Fitting an antibody Fv to a Nitrincola glutaredoxin-like domain

The site on this glutaredoxin-like domain (DUF836) from Nitrincola posed a mixed chemical problem. Its helices and loops carried leucines and prolines alongside acidic and polar groups, so a binder had to cover greasy surface without stranding charges away from water. All structures and binding effects here were computed, and would need experiments to confirm them.

Target sequence: MLKLELMSTEGCHLCDEAEAVLQLSLPADQVEIDWVDIAYDDALMDQFATRIPVLYCPSTAQALDWPFSPEDVHAFLTSVLEG

Starting Fv: VH: QVQLKESGPGLVAPSQSLSITCTVSGLSLSKISINWVRQPPGKGLEWLGMIYARGFITYNSTLKSRLSISKDNSKSQIFLKMNSLQTIDDARYYCVREILKYPELKYWGQGTLVTVSA VL: QAVVTQESALTTSPGETVTLTCRSSTGAVTTAFFANWVQEKPDHLFTGLIGATSNRIPGVPARFSGSLIGDKAALTITGAQTEDEAIYFCALYFQLQWVFGGGTKLTVL

A model of the two together, with the target as the first chain:
């Protein structure tokens, strides 16, 4: 199972839009997405605070910055899985 | 030249498990992705699943509960296991290779015929 | 689950141009679906023709081309030959899964 993280925070309208795109784009039974609140981690804030929402793959360190369409998500997943 | 060869049991009794091996020559499995596809007699093609170069696996969602894909890079082999076979699983089973950074069904093996009968 | 639809059969003549189409139940086919075209000849010989909508696979004759036409993926054979009589499958990549169409039987008379 592929594990991804959505870098986000509470009250982020763009993060809500990003989650909706991901729900339409991903097979929930084959990809796991953890919603990550960066507000509780200084290192994540340093890295992502001005960039959120960000779809992140921890195993490859690849990131997809907002805005992204379903097509962009698909291309990102292909890159992560194929390398 | 990269070559793909499927080998399987031929005949399987109903309710038993299927194991098929795809042997790849000419390229490392760490650099390629392999799809499993089947064709029932006189019918079209059905994708079963895929193992990516990095080891991730995706399955046909309608068959996922019965399928298992794995590989052994050192033996250059990819394995398909399917449980609880019935006659609807009669088919020729193929492994299909891609080498690009995007999904592609480029190079096909010869396929191996599996018949489910009492 | 997405359904991919192709013409069940088409007939053409040597030298004619014929176009096969591939439609998705999810809506318009875009380049993000990575449309592939695969040829089946006797006995169970499968050959990839087109990947990524329009990318001709090496060794495939130049008369085969892939494109998007309207909301569909398309395979065009310009100047069909008798050896092109075969079954042609379209495959679309959606949500990390391949979905095949039912195949189009092309007869060349």
């Amino acid at each position: 199972m592929l594990k991804l993280e959505l870098m986000s925070t509470e009250g982020c309208h763009l993060c809500d839009e990003a989650e909706a795109v991901l729900q339409l784009s991903l097979p929930a039974d084959q990809v796991e997405i953890d919603w990550v609140d960066i507000a509780y981690d200084d290192a994540l804030m340093d890295q992502f605070a001005t960039r959120i929402p960000v779809l992140y793959c921890p195993s490859t360190a690849q990131a997809l910055d907002w805005p992204f369409s379903p097509e962009d998500v698909h291309a990102f997943l292909t890159s992560v899985l194929e390398g | 030249q990269v070559q793909l060869k499927e080998s399987g049991p031929g005949l399987v009794a109903p309710s038993q498990s299927l194991s098929i091996t795809c042997t790849v020559s000419g390229l490392s499995l760490s650099k390629i992705s392999i799809n499993w596809v089947r064709q029932p007699p006189g019918k079209g093609l059905e994708w079963l699943g895929m193992i990516y170069a990095r080891g991730f696996i995706t399955y046909n969602s309608t068959l996922k509960s019965r399928l298992s894909i794995s590989k052994d890079n050192s033996k250059s082999q990819i394995f398909l296991k399917m449980n609880s076979l019935q006659t609807i699983d009669d088919a020729r089973y193929y492994c299909v290779r891609e080498i690009l950074k995007y999904p592609e069904l480029k190079y096909w093996g010869q396929g191996t015929l599996v018949t489910v009968s009492a | 689950q997405a359904v991919v639809t192709q013409e069940s059969a088409l007939t053409t003549s040597p030298g004619e141009t014929v176009t096969l189409t591939c439609r998705s139940s999810t809506g318009a086919v875009t380049t993000a679906f990575f449309a592939n075209w695969v040829q089946e000849k006797p006995d169970h010989l499968f050959t990839g023709l087109i990947g990524a909508t329009s990318n001709r696979i090496p060794g495939v004759p130049a008369r085969f081309s892939g494109s998007l036409i309207g909301d569909k993926a398309a395979l065009t054979i310009t100047g069909a030959q008798t050896e092109d009589e075969a079954i042609y499958f379209c495959a679309l990549y959606f949500q990390l899964q391949w979905v095949f169409g039912g195949g189009t039987k092309l007869t060349v008379l």

Numbering is sequential along each chain rather than by an antibody scheme. H: and L: mark the binder's heavy and light chains, and unprefixed residues belong to the target. Each variant was compared with its parent, the best design at that point.

With H:R54W, the Fv was predicted to bind far worse. The CDR-H2 arginine had hydrogen-bonded to the V80 backbone and lain against L81 and G83. The variant could not be placed reliably, so I can only infer that a rigid indole fitted poorly where a flexible, cationic chain had been.

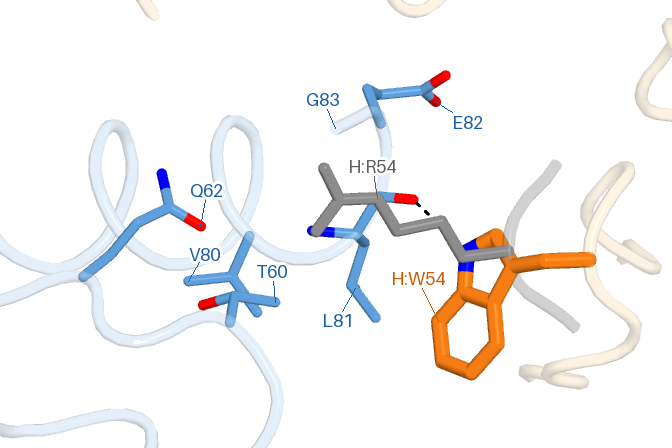
H:R54W near V80, L81, E82 and G83, with the old side chain gray, the new one orange and target residues blue. Only one of the repeated predictions is pictured each time, with dashes for its possible hydrogen bonds; the description keeps to bonds found in a majority of the models.

The way I read the prediction, H:Y52R + L:L96V + L:Q97R was a large loss for binding. In the parent, H:Y52 had rested on L81 and L:L96 on P27 and L77, while L:Q97 only grazed P27 and Q30. No dependable complex emerged. Disturbing two hydrophobic contacts was a plausible cause, but no single change could be blamed.

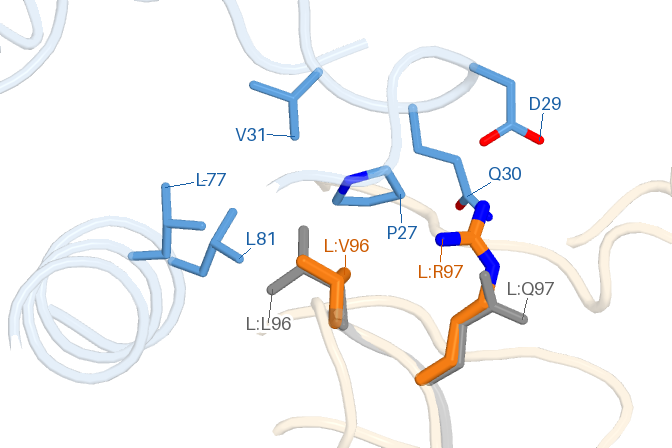
L:L96V + L:Q97R laid onto the parent's pose, near P27, Q30 and L77.

For L:L96Y alone, the computed binding outlook was strongly negative. The CDR-L3 leucine had sat against P27 and L77, and the tyrosine variant's position was uncertain. That nonpolar spot may have had little room for a ring tipped with a hydroxyl.

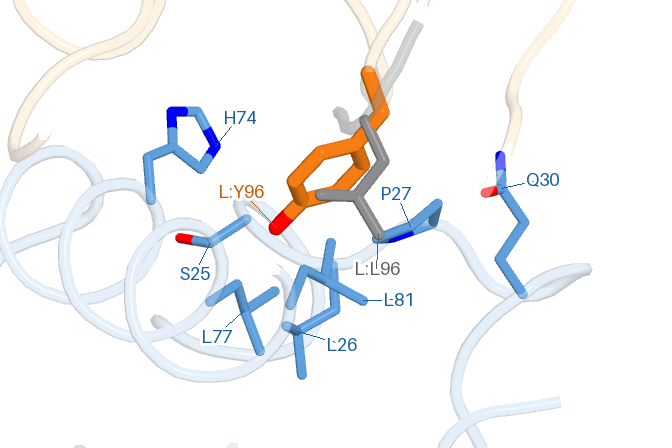
L:L96Y with target L26, P27, L77 and L81.

Grafting H:Y52F onto the parent improved its modelled grip, and the change was kept. Both rings packed on L81, while H:R54 lost its contact with G83. The contacts did not show why this helped, though shedding a hydroxyl beside a leucine could make the ring cheaper to bury.

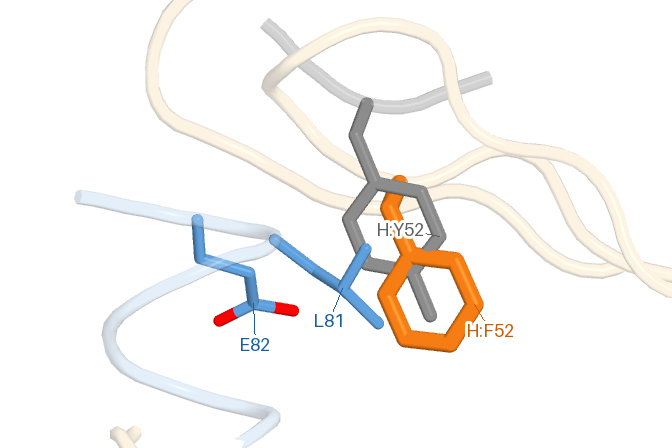
H:Y52F beside target L81 and E82.

With L:A32P engineered in, the Fv was predicted to be a tighter partner, and it became the parent. The CDR-L1 alanine had touched E71 and hydrogen-bonded to it through its own backbone. Proline, which has no backbone NH, lay on L24 and P70 instead, and neighbouring L:T31 picked up P70 and E71. The added packing apparently outweighed the lost bond.

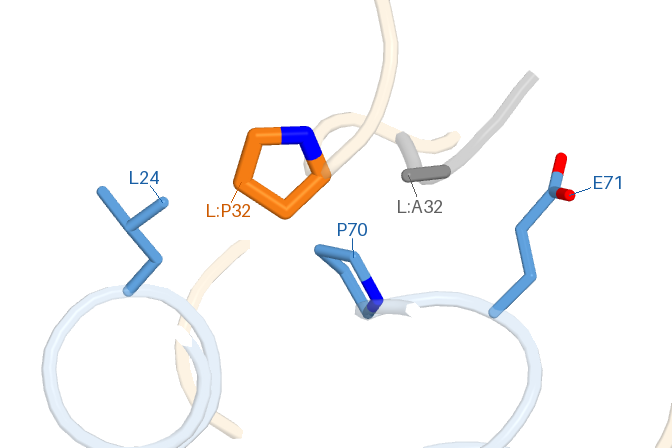
L:A32P among target L24, P70 and E71.

Once H:Y59R + L:F34I was made, the Fv was expected to bind far worse. The backbone bond from H:59 to Q30 survived, but isoleucine did not keep the phenylalanine's contacts with E71 and H74. L:P32 also came off P70, and L:L96 traded L26 for L81. I suspected the missing light-chain ring, although this pair could not establish that.

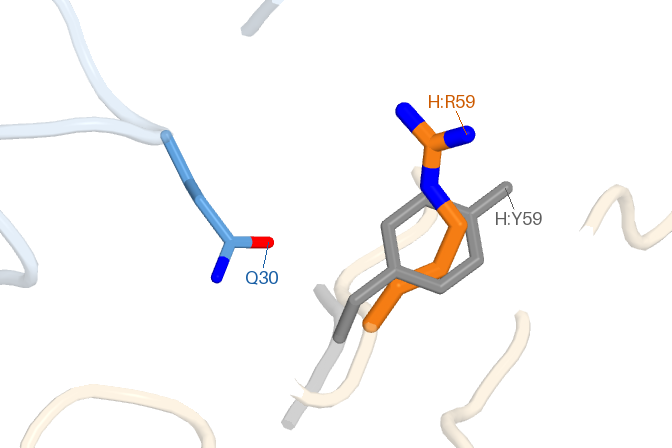
H:Y59R next to target Q30.

As I saw it, H:K101R was a predicted loss for binding. Lysine and arginine at this CDR-H3 position both merely brushed H74 and T78, so the contacts left the result unexplained.

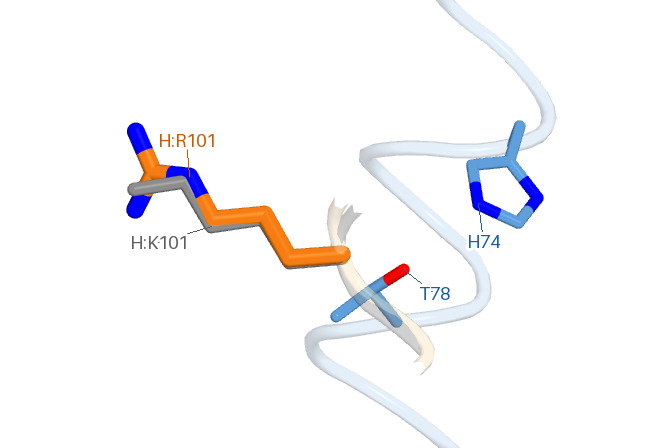
H:K101R near target H74 and T78.

The modelled outlook for H:T58A was strongly negative. The threonine had made only glancing contact with Q30, yet the alanine variant had no trustworthy placement. So light a contact hardly explained the drop; perhaps a beta-branched residue helped shape CDR-H2.

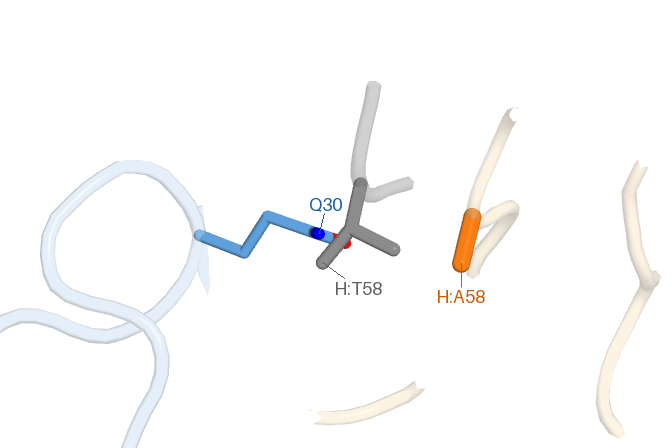
H:T58A beside target Q30.

Putting L:Q95Y on the parent greatly loosened its predicted grip. The CDR-L3 glutamine had hydrogen-bonded to the Q23 backbone and run along S25, L26 and P27. The variant gave no credible bound structure, possibly because tyrosine could not mimic a slim amide reaching toward the main chain.

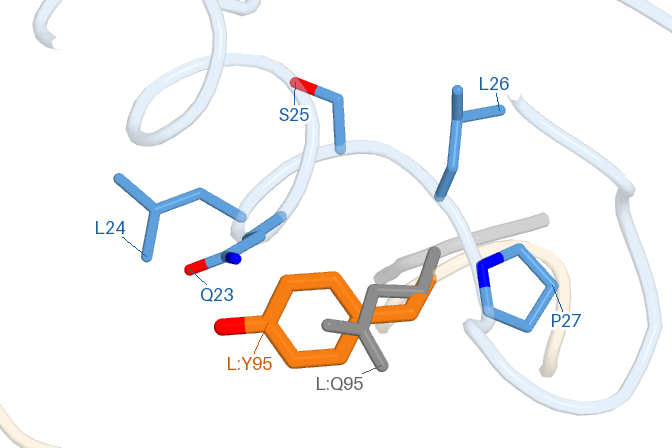
L:Q95Y laid onto the parent's pose, alongside target Q23 through P27.

With H:S30N + H:L100W + L:L96F built in, the Fv was computed to be a far looser partner. H:S30 had had no lasting contact. H:L100 had packed on H74, T78 and E82, with a backbone bond to H74, and L:L96 had covered L26, P27 and L77. The variant could not be positioned with confidence. Crowding by two new aromatics seemed plausible, but the three effects were inseparable.

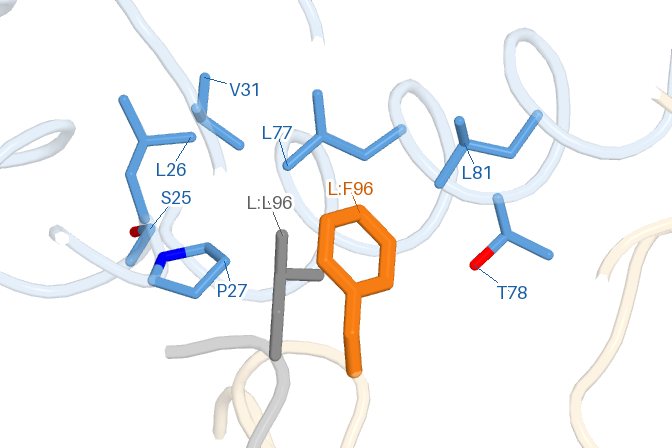
L:L96F among target L26, P27, L77 and L81.

Given H:T58I + L:F34Y, the Fv was predicted to bind better, and both changes were carried forward. Isoleucine kept the beta branch and turned a marginal touch on Q30 into real packing. Tyrosine kept a ring on H74, though it no longer packed on E71. Either change, or both, could have supplied the gain.

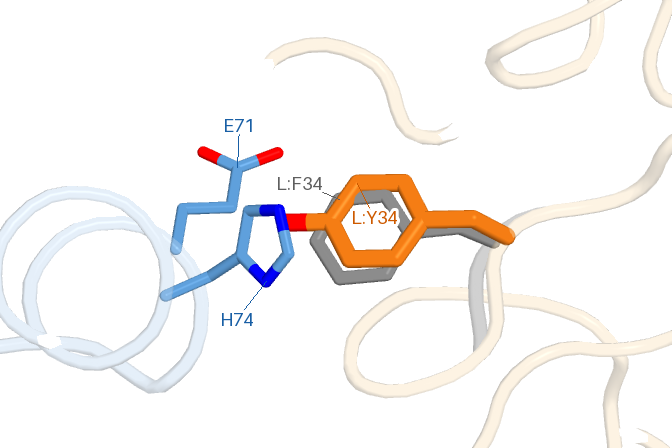
L:F34Y with target E71 and H74.

To my eye, L:Y93H was a non-event for predicted binding, and the parent kept its tyrosine. That ring had leaned on H74, whereas histidine scarcely reached it, suggesting that this particular contact contributed little.

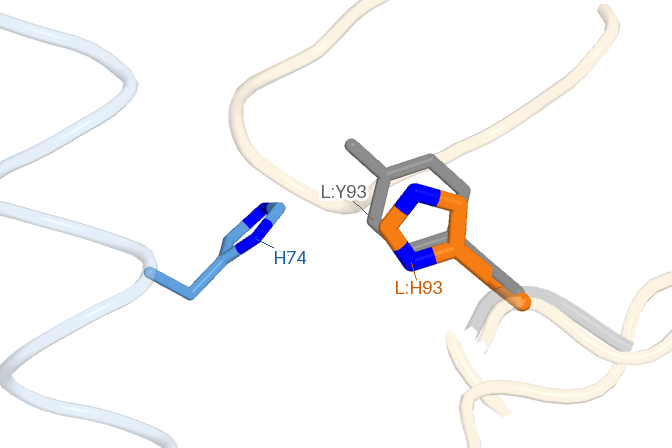
L:Y93H beside target H74.

For H:R54K + H:E98F + H:L100M, the computed outlook was positive, and this variant became the parent. Lysine gave up arginine's bond to V80 but retained the backbone-to-backbone bond with L81 and the packing on L81 and E82. H:E98 had had no steady contact, and phenylalanine only skimmed E82, though removing a nearby negative charge might have eased repulsion. Methionine kept the leucine's contacts, adding packing on L77 and a bond from its backbone to E82. Its flexible chain seemed to suit the helix face, but no change was tested alone.

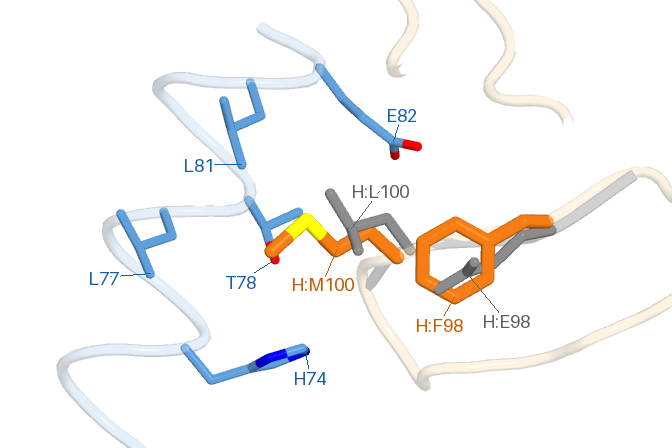
H:L100M + H:E98F against target H74, L77, T78, L81 and E82.

Grafting H:Y59R alone onto this parent left its modelled grip about the same, and it was not adopted. Either residue bonded to Q30 through its backbone, which probably made the side chain unimportant. This pointed further to L:F34I as the trouble in the earlier pair, although the parent had since changed.

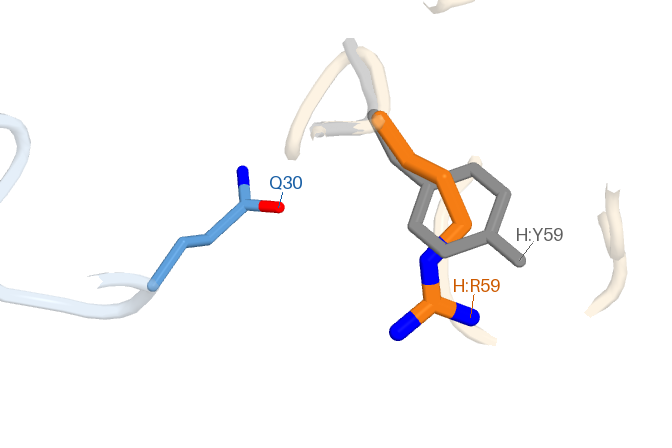
H:Y59R and target Q30.

With H:S33R engineered in, the Fv was expected to be a much looser partner. The CDR-H1 serine had hydrogen-bonded to E82. Arginine formed a salt bridge with E82 and a hydrogen bond to T78, while H:F52 gained contact with E82 and H:K54 bonded to the V80 backbone. However, H:M100 lost its bond to H74 and its packing on H74 and L77. I inferred that the long side chain displaced CDR-H3, at a cost the new contacts could not repay.

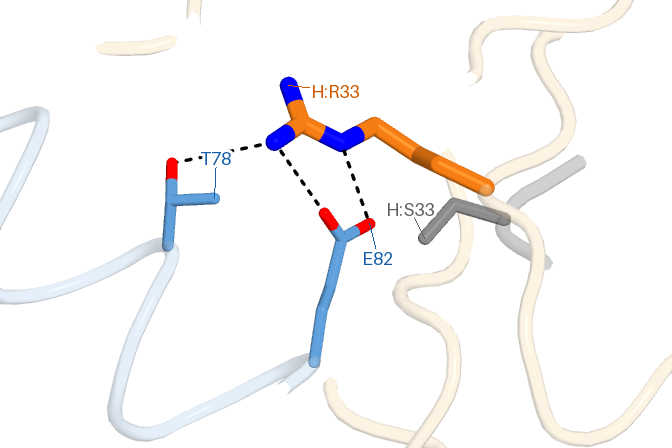
H:S33R near target T78 and E82.

When L:P32V was made, the Fv was predicted to bind about equally well, so proline stayed. Both residues packed on P70, suggesting that compact nonpolar bulk mattered more than proline's rigidity.

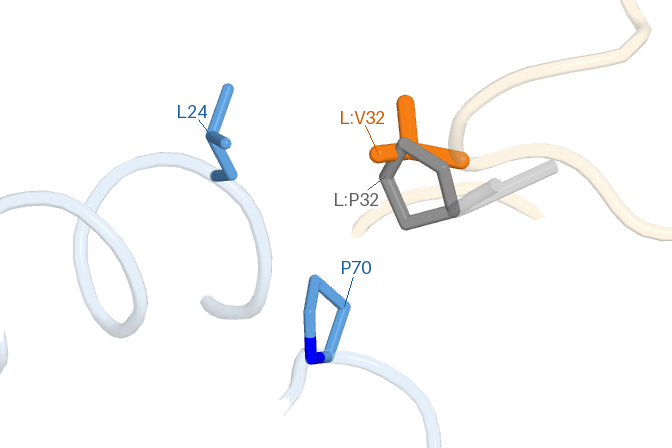
L:P32V with target L24 and P70.

The best design combined H:Y52F + H:R54K + H:T58I + H:E98F + H:L100M + L:A32P + L:F34Y. It was predicted to bind far better than the start, with a confidently modelled interface.

Final Fv: VH: QVQLKESGPGLVAPSQSLSITCTVSGLSLSKISINWVRQPPGKGLEWLGMIFAKGFIIYNSTLKSRLSISKDNSKSQIFLKMNSLQTIDDARYYCVRFIMKYPELKYWGQGTLVTVSA VL: QAVVTQESALTTSPGETVTLTCRSSTGAVTTPFYANWVQEKPDHLFTGLIGATSNRIPGVPARFSGSLIGDKAALTITGAQTEDEAIYFCALYFQLQWVFGGGTKLTVL

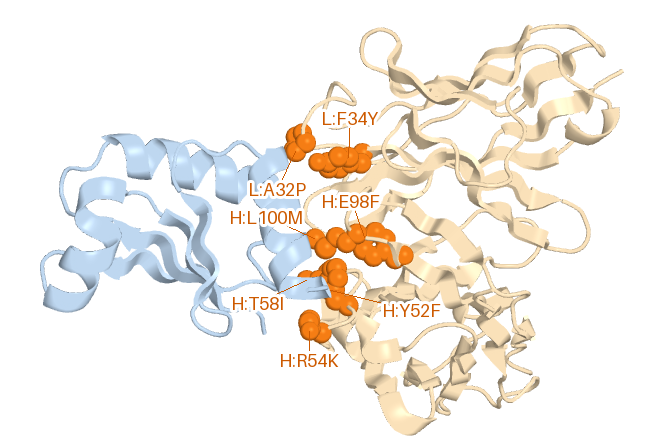
The whole final complex, with the target pale blue, the binder pale orange and side chains that differ from the start as orange spheres.

Overall, the predictions favored close nonpolar coverage of the helix from H74 to E82: a flexible hydrophobic chain at H:100, phenylalanine at H:52 against L81, and an aromatic ring at L:34 against H74. H:F56 also covered L81, along with M1, L2 and V31, but was never varied. Around these, the preferred designs had proline or valine at L:32 on P70, leucine at L:96 on P27, and a beta-branched residue at H:58 by Q30. The favored polar partners were serine at H:33 for E82, glutamine at L:95 for the Q23 backbone, and lysine or arginine at H:54 along L81.

The predictions argued against large aromatics at H:54, L:95 and L:96, against trimming H:58 to alanine, and against arginine at H:101. They also disfavored arginine at H:33, even though it offered a salt bridge.